Mutating a nanobody against an Aliarcobacter histidine kinase

The target, a histidine kinase from Aliarcobacter (possibly a single domain of it): MNKKVSTILGSFHENQYSQVILNLLTNAKDVLVLRNIDNPSIKIVLDTKKDRSIVYISDNGGGIEEDKKDLIFEPYFTTKQKGSGIGLYMSKMIIEKHFKGKIEVENTKVGATFIVYS

The starting binder, a 122-residue nanobody: QVQLQESGGGLVQAGGSLRLSCAKSGRPLKVLMMGWFRQAPGKEREFVAAIIWSIGVTNYADSVKGRFTILRDKGMNTAYLQMNSLEPEDTAVYYCAAAINIDAGGNQYQFWGQGTQVTVSS

Here is the predicted structure of the unmutated complex.
Amino acid sequence: MNKKVSTILGSFHENQYSQVILNLLTNAKDVLVLRNIDNPSIKIVLDTKKDRSIVYISDNGGGIEEDKKDLIFEPYFTTKQKGSGIGLYMSKMIIEKHFKGKIEVENTKVGATFIVYS
Amino acid sequence: QVQLQESGGGLVQAGGSLRLSCAKSGRPLKVLMMGWFRQAPGKEREFVAAIIWSIGVTNYADSVKGRFTILRDKGMNTAYLQMNSLEPEDTAVYYCAAAINIDAGGNQYQFWGQGTQVTVSS
Repeated sequence: MNKKVSTILGSFHENQYSQVILNLLTNAKDVLVLRNIDNPSIKIVLDTKKDRSIVYISDNGGGIEEDKKDLIFEPYFTTKQKGSGIGLYMSKMIIEKHFKGKIEVENTKVGATFIVYS
Repeated sequence: QVQLQESGGGLVQAGGSLRLSCAKSGRPLKVLMMGWFRQAPGKEREFVAAIIWSIGVTNYADSVKGRFTILRDKGMNTAYLQMNSLEPEDTAVYYCAAAINIDAGGNQYQFWGQGTQVTVSS
């Protein structure tokens, strides 16, 4: 087993952290399905920077419109195609207020990458 | 079914305080988050406050930070909104909301109360 993966998996024993990761994976899957992406993919990269754990969750679903990047974490935001719960907003509250970390999103050439610092 | 019942609304002078209550009843389903929203006449519904039910983490709209406090009492199955330093601009129907899942697809609450009127006179 990769030592980085073992360390990150150990930190997943908290129920709230696992809920965030699952939500981000589900969000990526729903975008890929909604947009009918050919050869859909989701990539998870685990890393460590200055003793901080970092999880990258990337998809090839076409990314997020620039005018919506700051809105997707708002408590009332929805794209309203297939209805979703409170996922990204709750994820931000858990990561930033409970774990004192940060959650961000960046567009890549082919999709979006969510970045969780814990 | 989760059922939500708001109470505590009414008329209050500017600078005053009110405490809204939102009691949950019905089946003891796992509620993940409770929120308060408000809607003034002719305006869209806007977020006021939210609390993660299990761990008590809160968030607030900028317009109410420092004046409003969302609280929960798990034993009473009740969420509260303590509203202090009320301004005429806080006049609205206040809605309590509950989310029971975190499906991807939108940031929506599945259950809503019927609303309670808060009127702040100048």

The site lay mainly on two helical stretches of the target. One carried the largely polar Gln16, Gln19 and Asn23. The other presented the hydrophobic Ile86, Tyr89, Met90, Met93 and Ile94, followed by Lys97 and His98, and a nearby loop contributed Pro75 and Tyr76. The starting nanobody met this surface with all three CDRs and framework residues Phe37 and Phe47.

All structures and changes in binding described here were computed, and none was measured. Numbering is sequential along each chain and follows no antibody scheme. Each trial mutated the baseline, meaning the best binder up to that point, and was compared with it.

Trial 1. p.Met33Phe was predicted to be very harmful. In CDR1, Met33 had rested against the target's Ile86, Tyr89, Met90 and Met93, whereas the mutant could not be placed reliably on the target. Phenylalanine is also hydrophobic, so the likely problem was shape: a methionine can bend between neighbours where a rigid ring cannot. The baseline was unchanged.

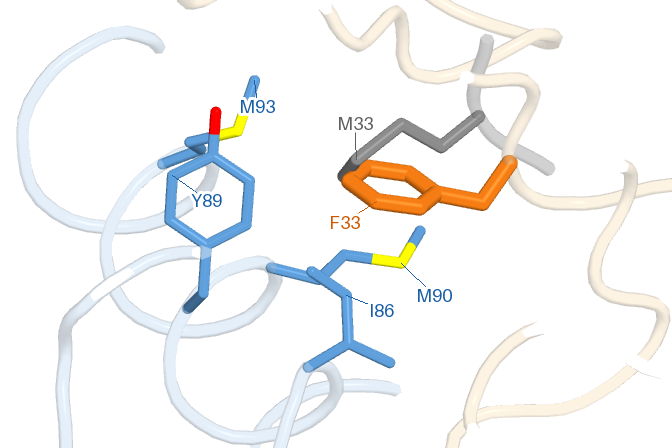
The p.Met33Phe mutation beside target Ile86, Tyr89, Met90 and Met93, with the old side chain in gray, the new one in orange and target residues in blue. In every panel, a dashed line is a polar contact in that particular model; the description keeps to bonds found in a majority of the models.

Trial 2. The pair p.Ile55Thr + p.Asn101Trp was also predicted to be very harmful, and was dropped. Ile55 in CDR2 had lain against the target's Gln16 and His98, while Asn101 in CDR3 only grazed target Gly85 and Ile86. No trustworthy complex emerged. Threonine may have given up useful nonpolar surface, or tryptophan may have been too large, but the trial could not separate the two.

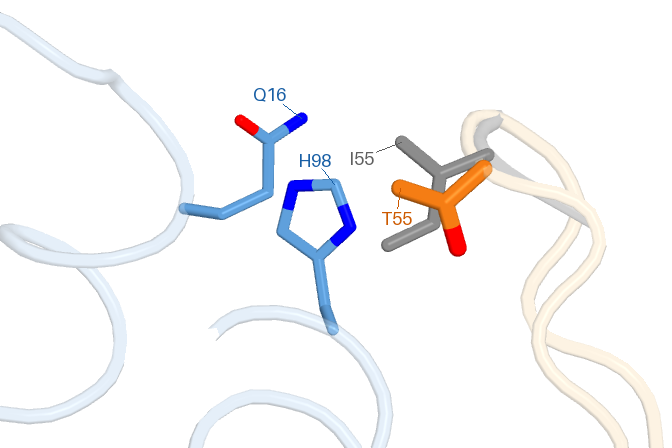
The p.Ile55Thr mutation near target Gln16 and His98, with the variant laid onto the earlier pose.

Trial 3. For p.Thr58Leu + p.Gln108Asn, the prediction was severe harm. Both original residues had hydrogen-bonded through their backbones, Thr58 in CDR2 to target Lys97 and Gln108 in CDR3 to the backbone of target Gly85. The variant had no dependable binding mode and was discarded. Since both replacements retain those backbone groups, the contacts did not explain the loss.

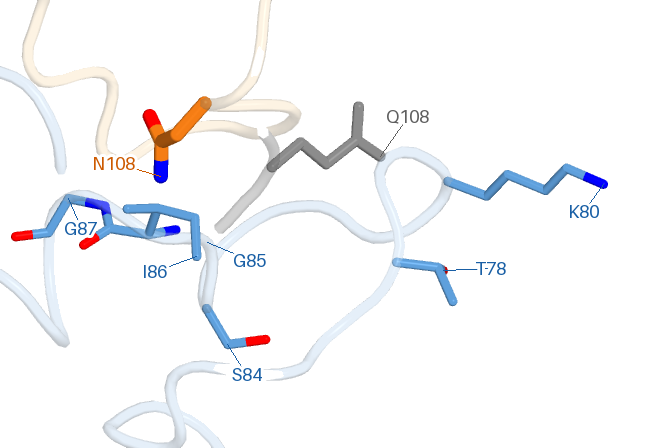
The p.Gln108Asn mutation with target Thr78, Lys80, Ser84, Gly85, Ile86 and Gly87.

Trial 4. p.Asn107His + p.Tyr109Glu was predicted to be helpful and became the baseline. In CDR3, Asn107 had hydrogen-bonded to the backbone of target Ile72, Glu74 and Phe77, and Tyr109 had leaned on target Ile86. Neither replacement kept a consistent contact, and the nanobody shifted on the target. Its Phe37 now met target Pro75 and its Gln108 hydrogen-bonded to target Asn23, while its Val57 left target Met93. The benefit may have come from this repositioning, though neither mutation could be credited alone.

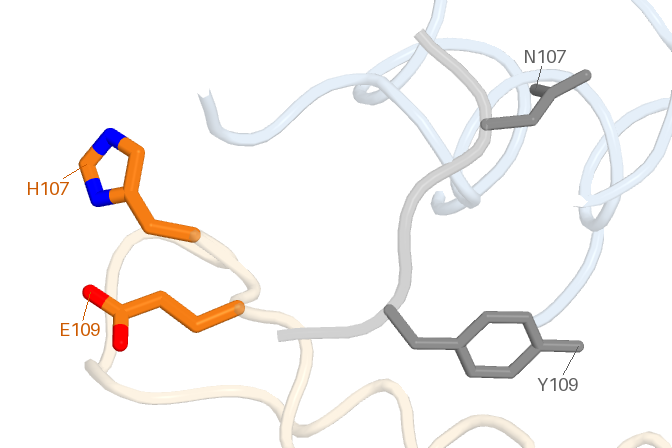
The p.Asn107His + p.Tyr109Glu mutations, with the old binder laid onto the new pose and no target residue close enough to be drawn.

Trial 5. p.Ile55Phe was predicted to be harmful and was not kept. The ring touched the same target residues as the isoleucine, Gln16 and His98, so no lost contact accounted for the result. A broad, flat side chain perhaps fitted less comfortably there than an aliphatic one.

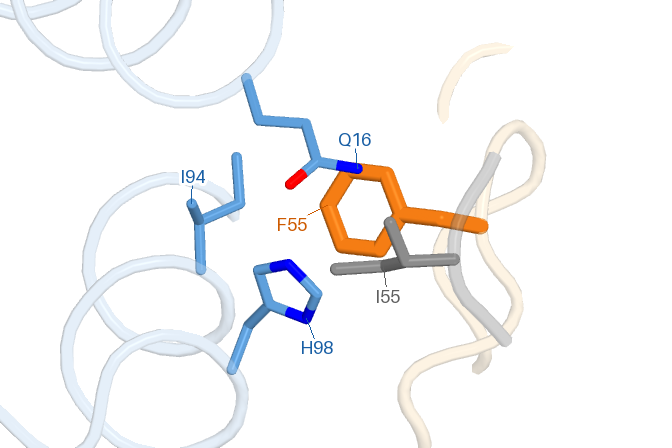
The p.Ile55Phe mutation beside target Gln16, Ile94 and His98.

Trial 6. The CDR1 mutation p.Leu32Gln was predicted to be harmless. Leu32 had touched the target's Gln19 and Met90. Glutamine kept only Met90, and the hydrogen bond from binder Gln108 to target Asn23 also disappeared. This position, between polar and nonpolar parts of the site, apparently did not require a hydrophobic residue. With nothing gained, the baseline kept leucine.

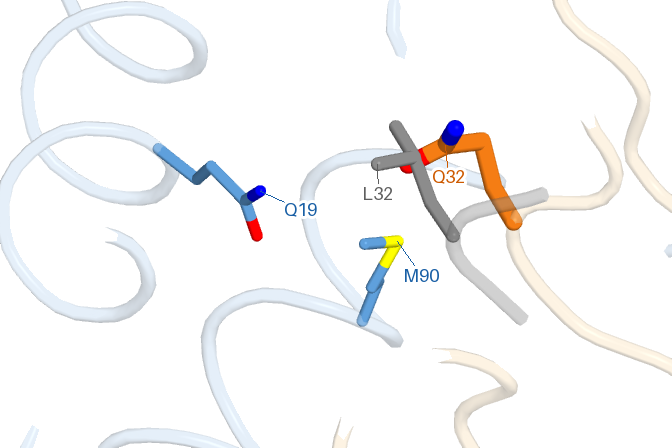
The p.Leu32Gln mutation beside target Gln19 and Met90.

Trial 7. p.Met33Pro was predicted to be strongly harmful, and methionine stayed. In this baseline Met33 covered target Ile86, Tyr89 and Met90, but with proline the complex could not be modelled convincingly. Proline has little reach, restricts the backbone and lacks an amide hydrogen. Together with the phenylalanine result, this suggested a need for a long, adaptable nonpolar side chain.

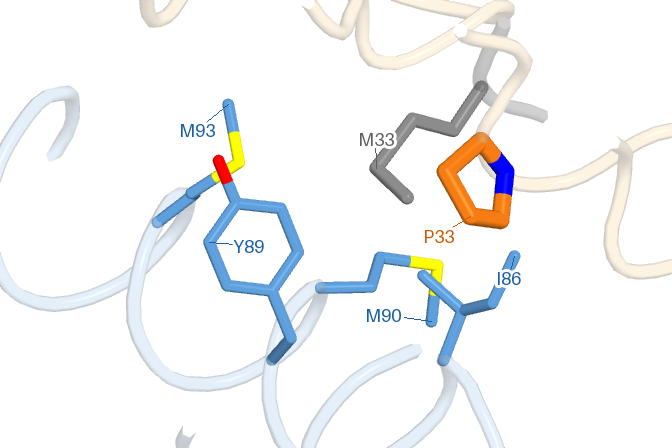
The p.Met33Pro mutation beside target Ile86, Tyr89, Met90 and Met93.

Trial 8. With p.Asn59Val, the predicted effect was very harmful. Asn59 in CDR2 had hydrogen-bonded to the target's Tyr89 and Lys97 and lain against its Met93. The valine variant found no reliable placement and was set aside. Valine's branched side chain cannot hydrogen-bond, which probably left the tyrosine hydroxyl without its partner.

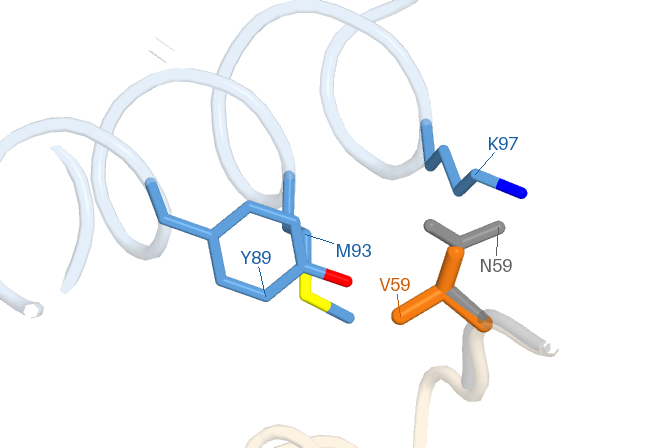
The p.Asn59Val mutation near target Tyr89, Met93 and Lys97, with the variant laid onto the earlier pose.

Trial 9. p.Ala50Leu + p.Ile52Lys, both in CDR2, was predicted to be very harmful and was rejected. Ala50 had just brushed target Tyr89 and Met93, while Ile52 sat on target Met90, Met93 and Ile94. How the variant would dock was left uncertain. Burying a charged lysine on that hydrophobic patch would be costly, and leucine could have crowded the space left by alanine. Either or both might have been responsible.

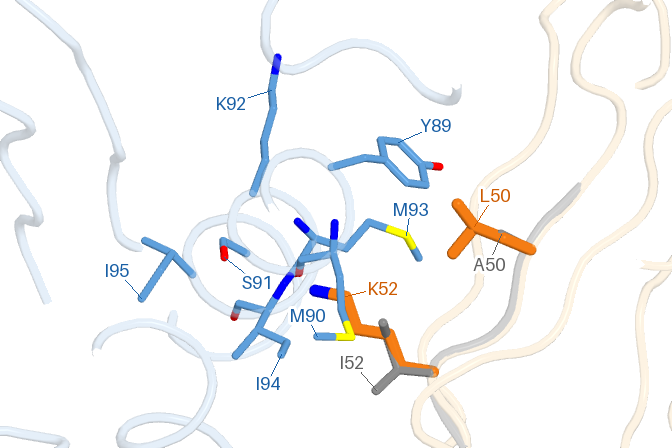
The p.Ile52Lys + p.Ala50Leu mutations against target residues Tyr89 through Ile95, with the variant laid onto the earlier pose.

Trial 10. The combination p.Leu32Tyr + p.Ile52Trp was predicted to be highly harmful. It put large aromatics where Leu32 had met target Gln19 and Met90, and where Ile52 had met target Met90, Met93 and Ile94. No credible complex resulted, and the baseline stood. Crowding around target Met90 was a plausible cause, though neither change was tested alone.

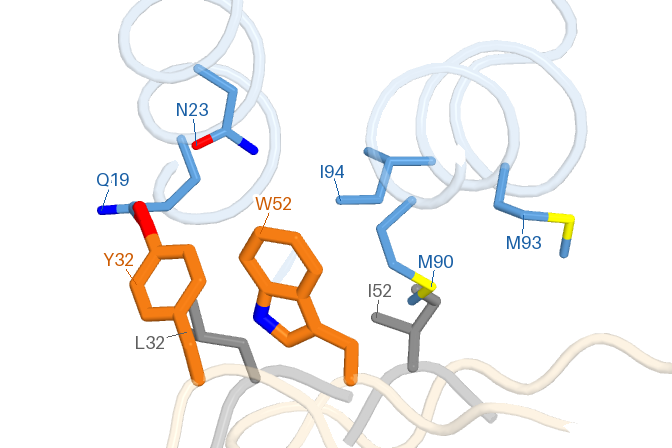
The p.Ile52Trp + p.Leu32Tyr mutations with target Gln19, Asn23, Met90, Met93 and Ile94.

Trial 11. p.Ile55Leu was predicted to be harmless, without displacing the baseline. Leucine preserved the contacts with target Gln16 and His98 and also reached target Ile94, while binder Val57 lost touch with target His98. An aliphatic side chain of the same size seemed to serve equally well.

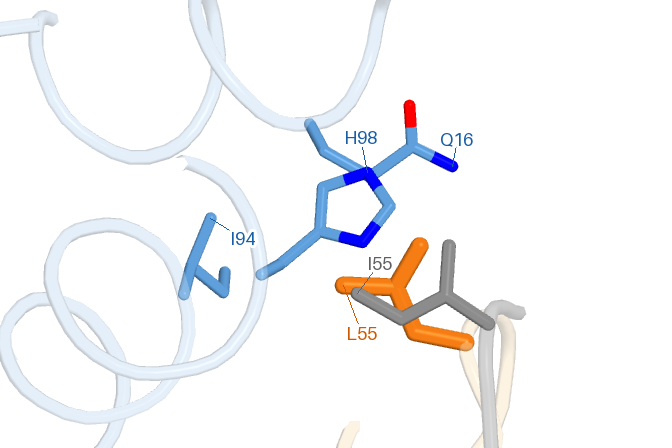
The p.Ile55Leu mutation beside target Gln16, Ile94 and His98.

Trial 12. p.Ile55Val + p.Asn101Ala was likewise predicted to be harmless, and was not carried forward. Valine still touched target Gln16 and His98, and binder position 101 had no lasting contact before or after. Valine resembles threonine in shape, so the harm in trial 2 more likely came from the threonine hydroxyl or the tryptophan than from shortening residue 55.

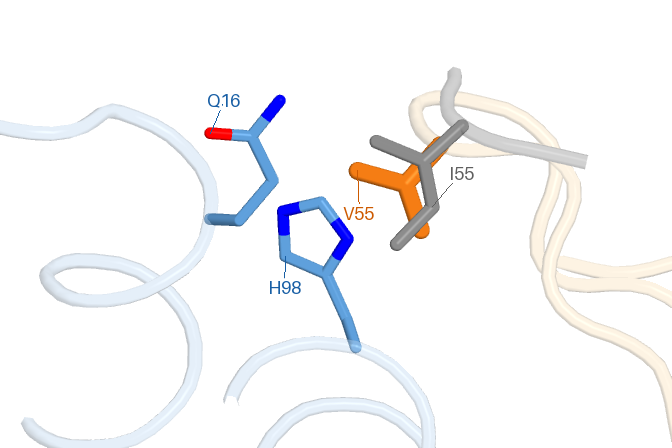
The p.Ile55Val mutation beside target Gln16 and His98.

Trial 13. In CDR3, p.Gln110Lys was predicted to be harmless. Both side chains lay against target Ile86, but lysine hydrogen-bonded to the backbone of target Pro75, where glutamine had used that of Ile86. New hydrogen bonds also joined binder His107 to target Lys29 and binder Gln108 to the backbone of target Gly87. These brought no net gain, perhaps because they merely replaced bonds to water, and glutamine was retained.

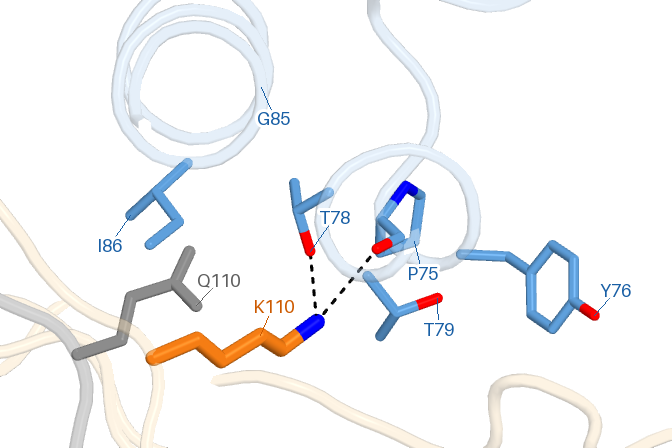
The p.Gln110Lys mutation with target Pro75, Tyr76, Thr78, Thr79, Gly85 and Ile86.

Trial 14. p.Ala97Leu was predicted to be helpful and gave a new baseline. The binder's Ala97, at the base of CDR3, had made no regular contact, whereas leucine reached target Ile86. Binder Ala99 lost its own contact with that isoleucine, and binder Val57 left target His98. The longer side chain probably covered Ile86 better, and this single mutation could be credited with the gain.

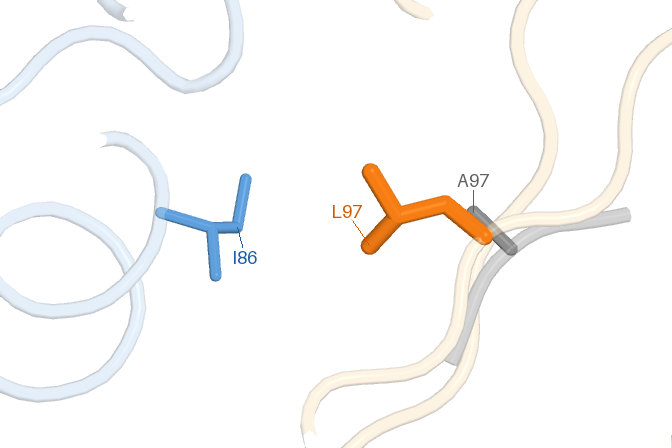
The p.Ala97Leu mutation beside target Ile86.

Trial 15. The CDR2 pair p.Ser54His + p.Val57Ser was predicted to be harmful and was dropped. Ser54 had hydrogen-bonded to target Gln16, which histidine only skimmed. Val57 had rested on target Lys97, while serine made only glancing contact with target Met93, Lys97 and His98. The loss of the hydrogen bond, of the nonpolar contact, or of both could explain the decline.

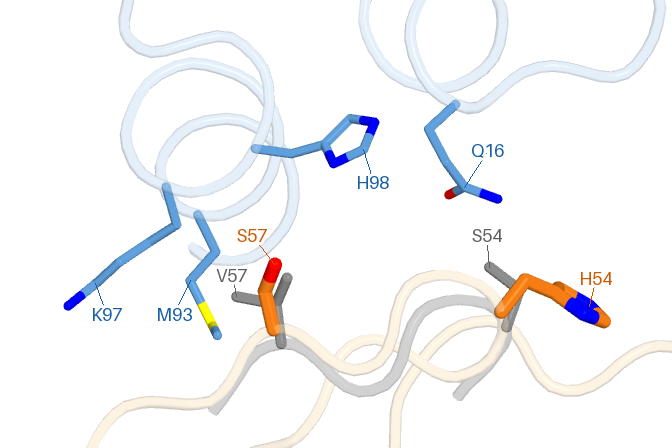
The p.Val57Ser + p.Ser54His mutations with target Gln16, Met93, Lys97 and His98.

Trial 16. p.Asn59Ser + p.Gln108Tyr was predicted to be helpful, and both mutations entered the baseline. Ser59 gave up the contacts with target Lys97 but kept the hydrogen bond to target Tyr89, which valine could not have made, and nestled against that residue and Met93. Tyr108 exchanged a hydrogen bond to target Asn23 for contact with target Ile86, Gly87 and Met90, plus a hydrogen bond to the Gly87 backbone. Elsewhere, the backbone of binder Gly106 bonded to target Gln19, while binder Leu32 left target Met90 and binder Met33 left target Tyr89. A glycine leaves room for a ring to approach closely, which may have suited tyrosine, but the two contributions were not isolated.

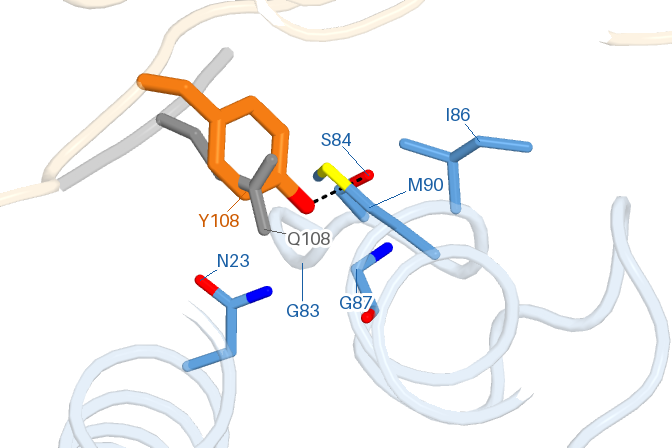
The p.Gln108Tyr mutation with target Asn23, Gly83, Ser84, Ile86, Gly87 and Met90.

Trial 17. p.Gly105Ser was predicted to be harmless. This CDR3 position scarcely reached target Leu22 with either residue, so the added hydroxyl seemed to have little to engage. The baseline kept glycine.

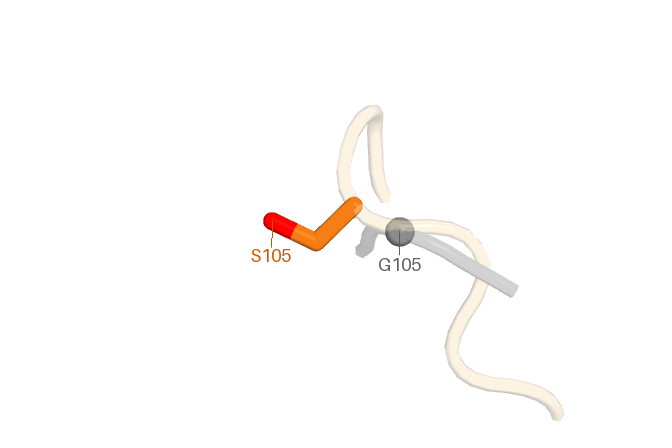
The p.Gly105Ser mutation, with no target residue close enough to be drawn.

Trial 18. For p.Gly105Asp, the prediction was again harmless, and the baseline stayed as it was. Aspartate, like glycine, only grazed target Leu22, although binder Val57 regained contact with target His98. Tolerance of both serine and a negative charge suggested that the position faced mostly solvent.

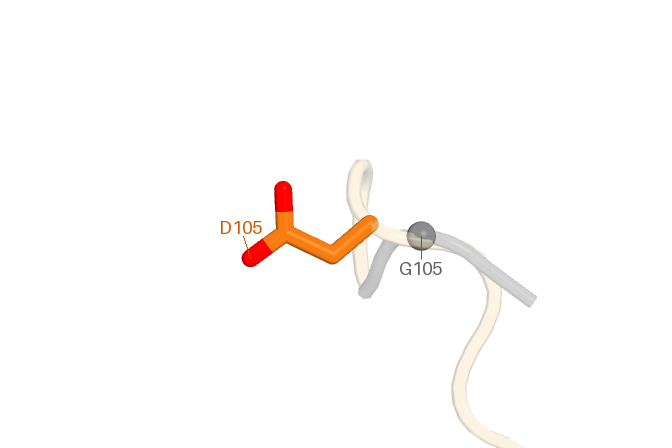
The p.Gly105Asp mutation, with no target residue close enough to be drawn.

The best design was the baseline from trial 16, carrying p.Asn59Ser + p.Ala97Leu + p.Asn107His + p.Gln108Tyr + p.Tyr109Glu. It was predicted to bind far better than the starting nanobody, with a confidently modelled interface.

Its sequence: QVQLQESGGGLVQAGGSLRLSCAKSGRPLKVLMMGWFRQAPGKEREFVAAIIWSIGVTSYADSVKGRFTILRDKGMNTAYLQMNSLEPEDTAVYYCLAAINIDAGGHYEQFWGQGTQVTVSS

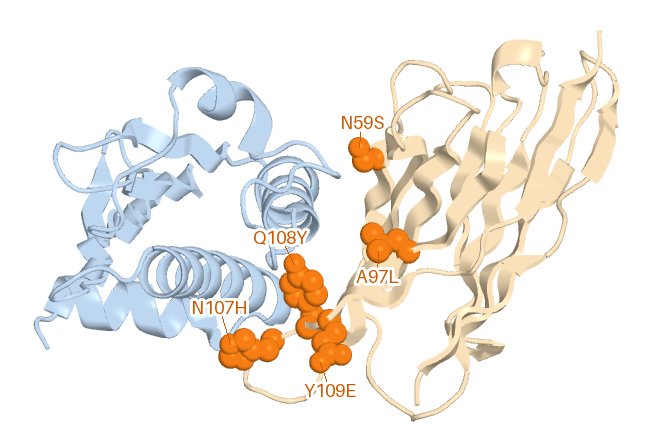
The final complex, with the target in pale blue, the binder in pale orange and the side chains that differ from the start as orange spheres.

For this target, the predictions favor well-fitted nonpolar cover over Ile86, Met90, Met93 and Ile94. On the binder, that meant flexible methionine at 33, leucine at 97 and, on the evidence of paired mutations, isoleucine at 52 and tyrosine at 108. Framework Phe37 and Phe47, never varied, covered target Pro75. Around this core, the predictions favor a small hydrogen-bonding side chain at binder position 59 for target Tyr89, an aliphatic one at 55 against target Gln16 and His98, and keeping binder Ser54 and Val57. Binder positions 32, 101, 105 and 110 each tolerated some change without predicted benefit.

The predictions argue against phenylalanine or proline at binder position 33, phenylalanine at 55 and valine at 59, and less conclusively against charge or great bulk at 52. Extra hydrogen bonds alone were no guarantee of better predicted binding, and giving up those between CDR3 and the target loop was compatible with a gain.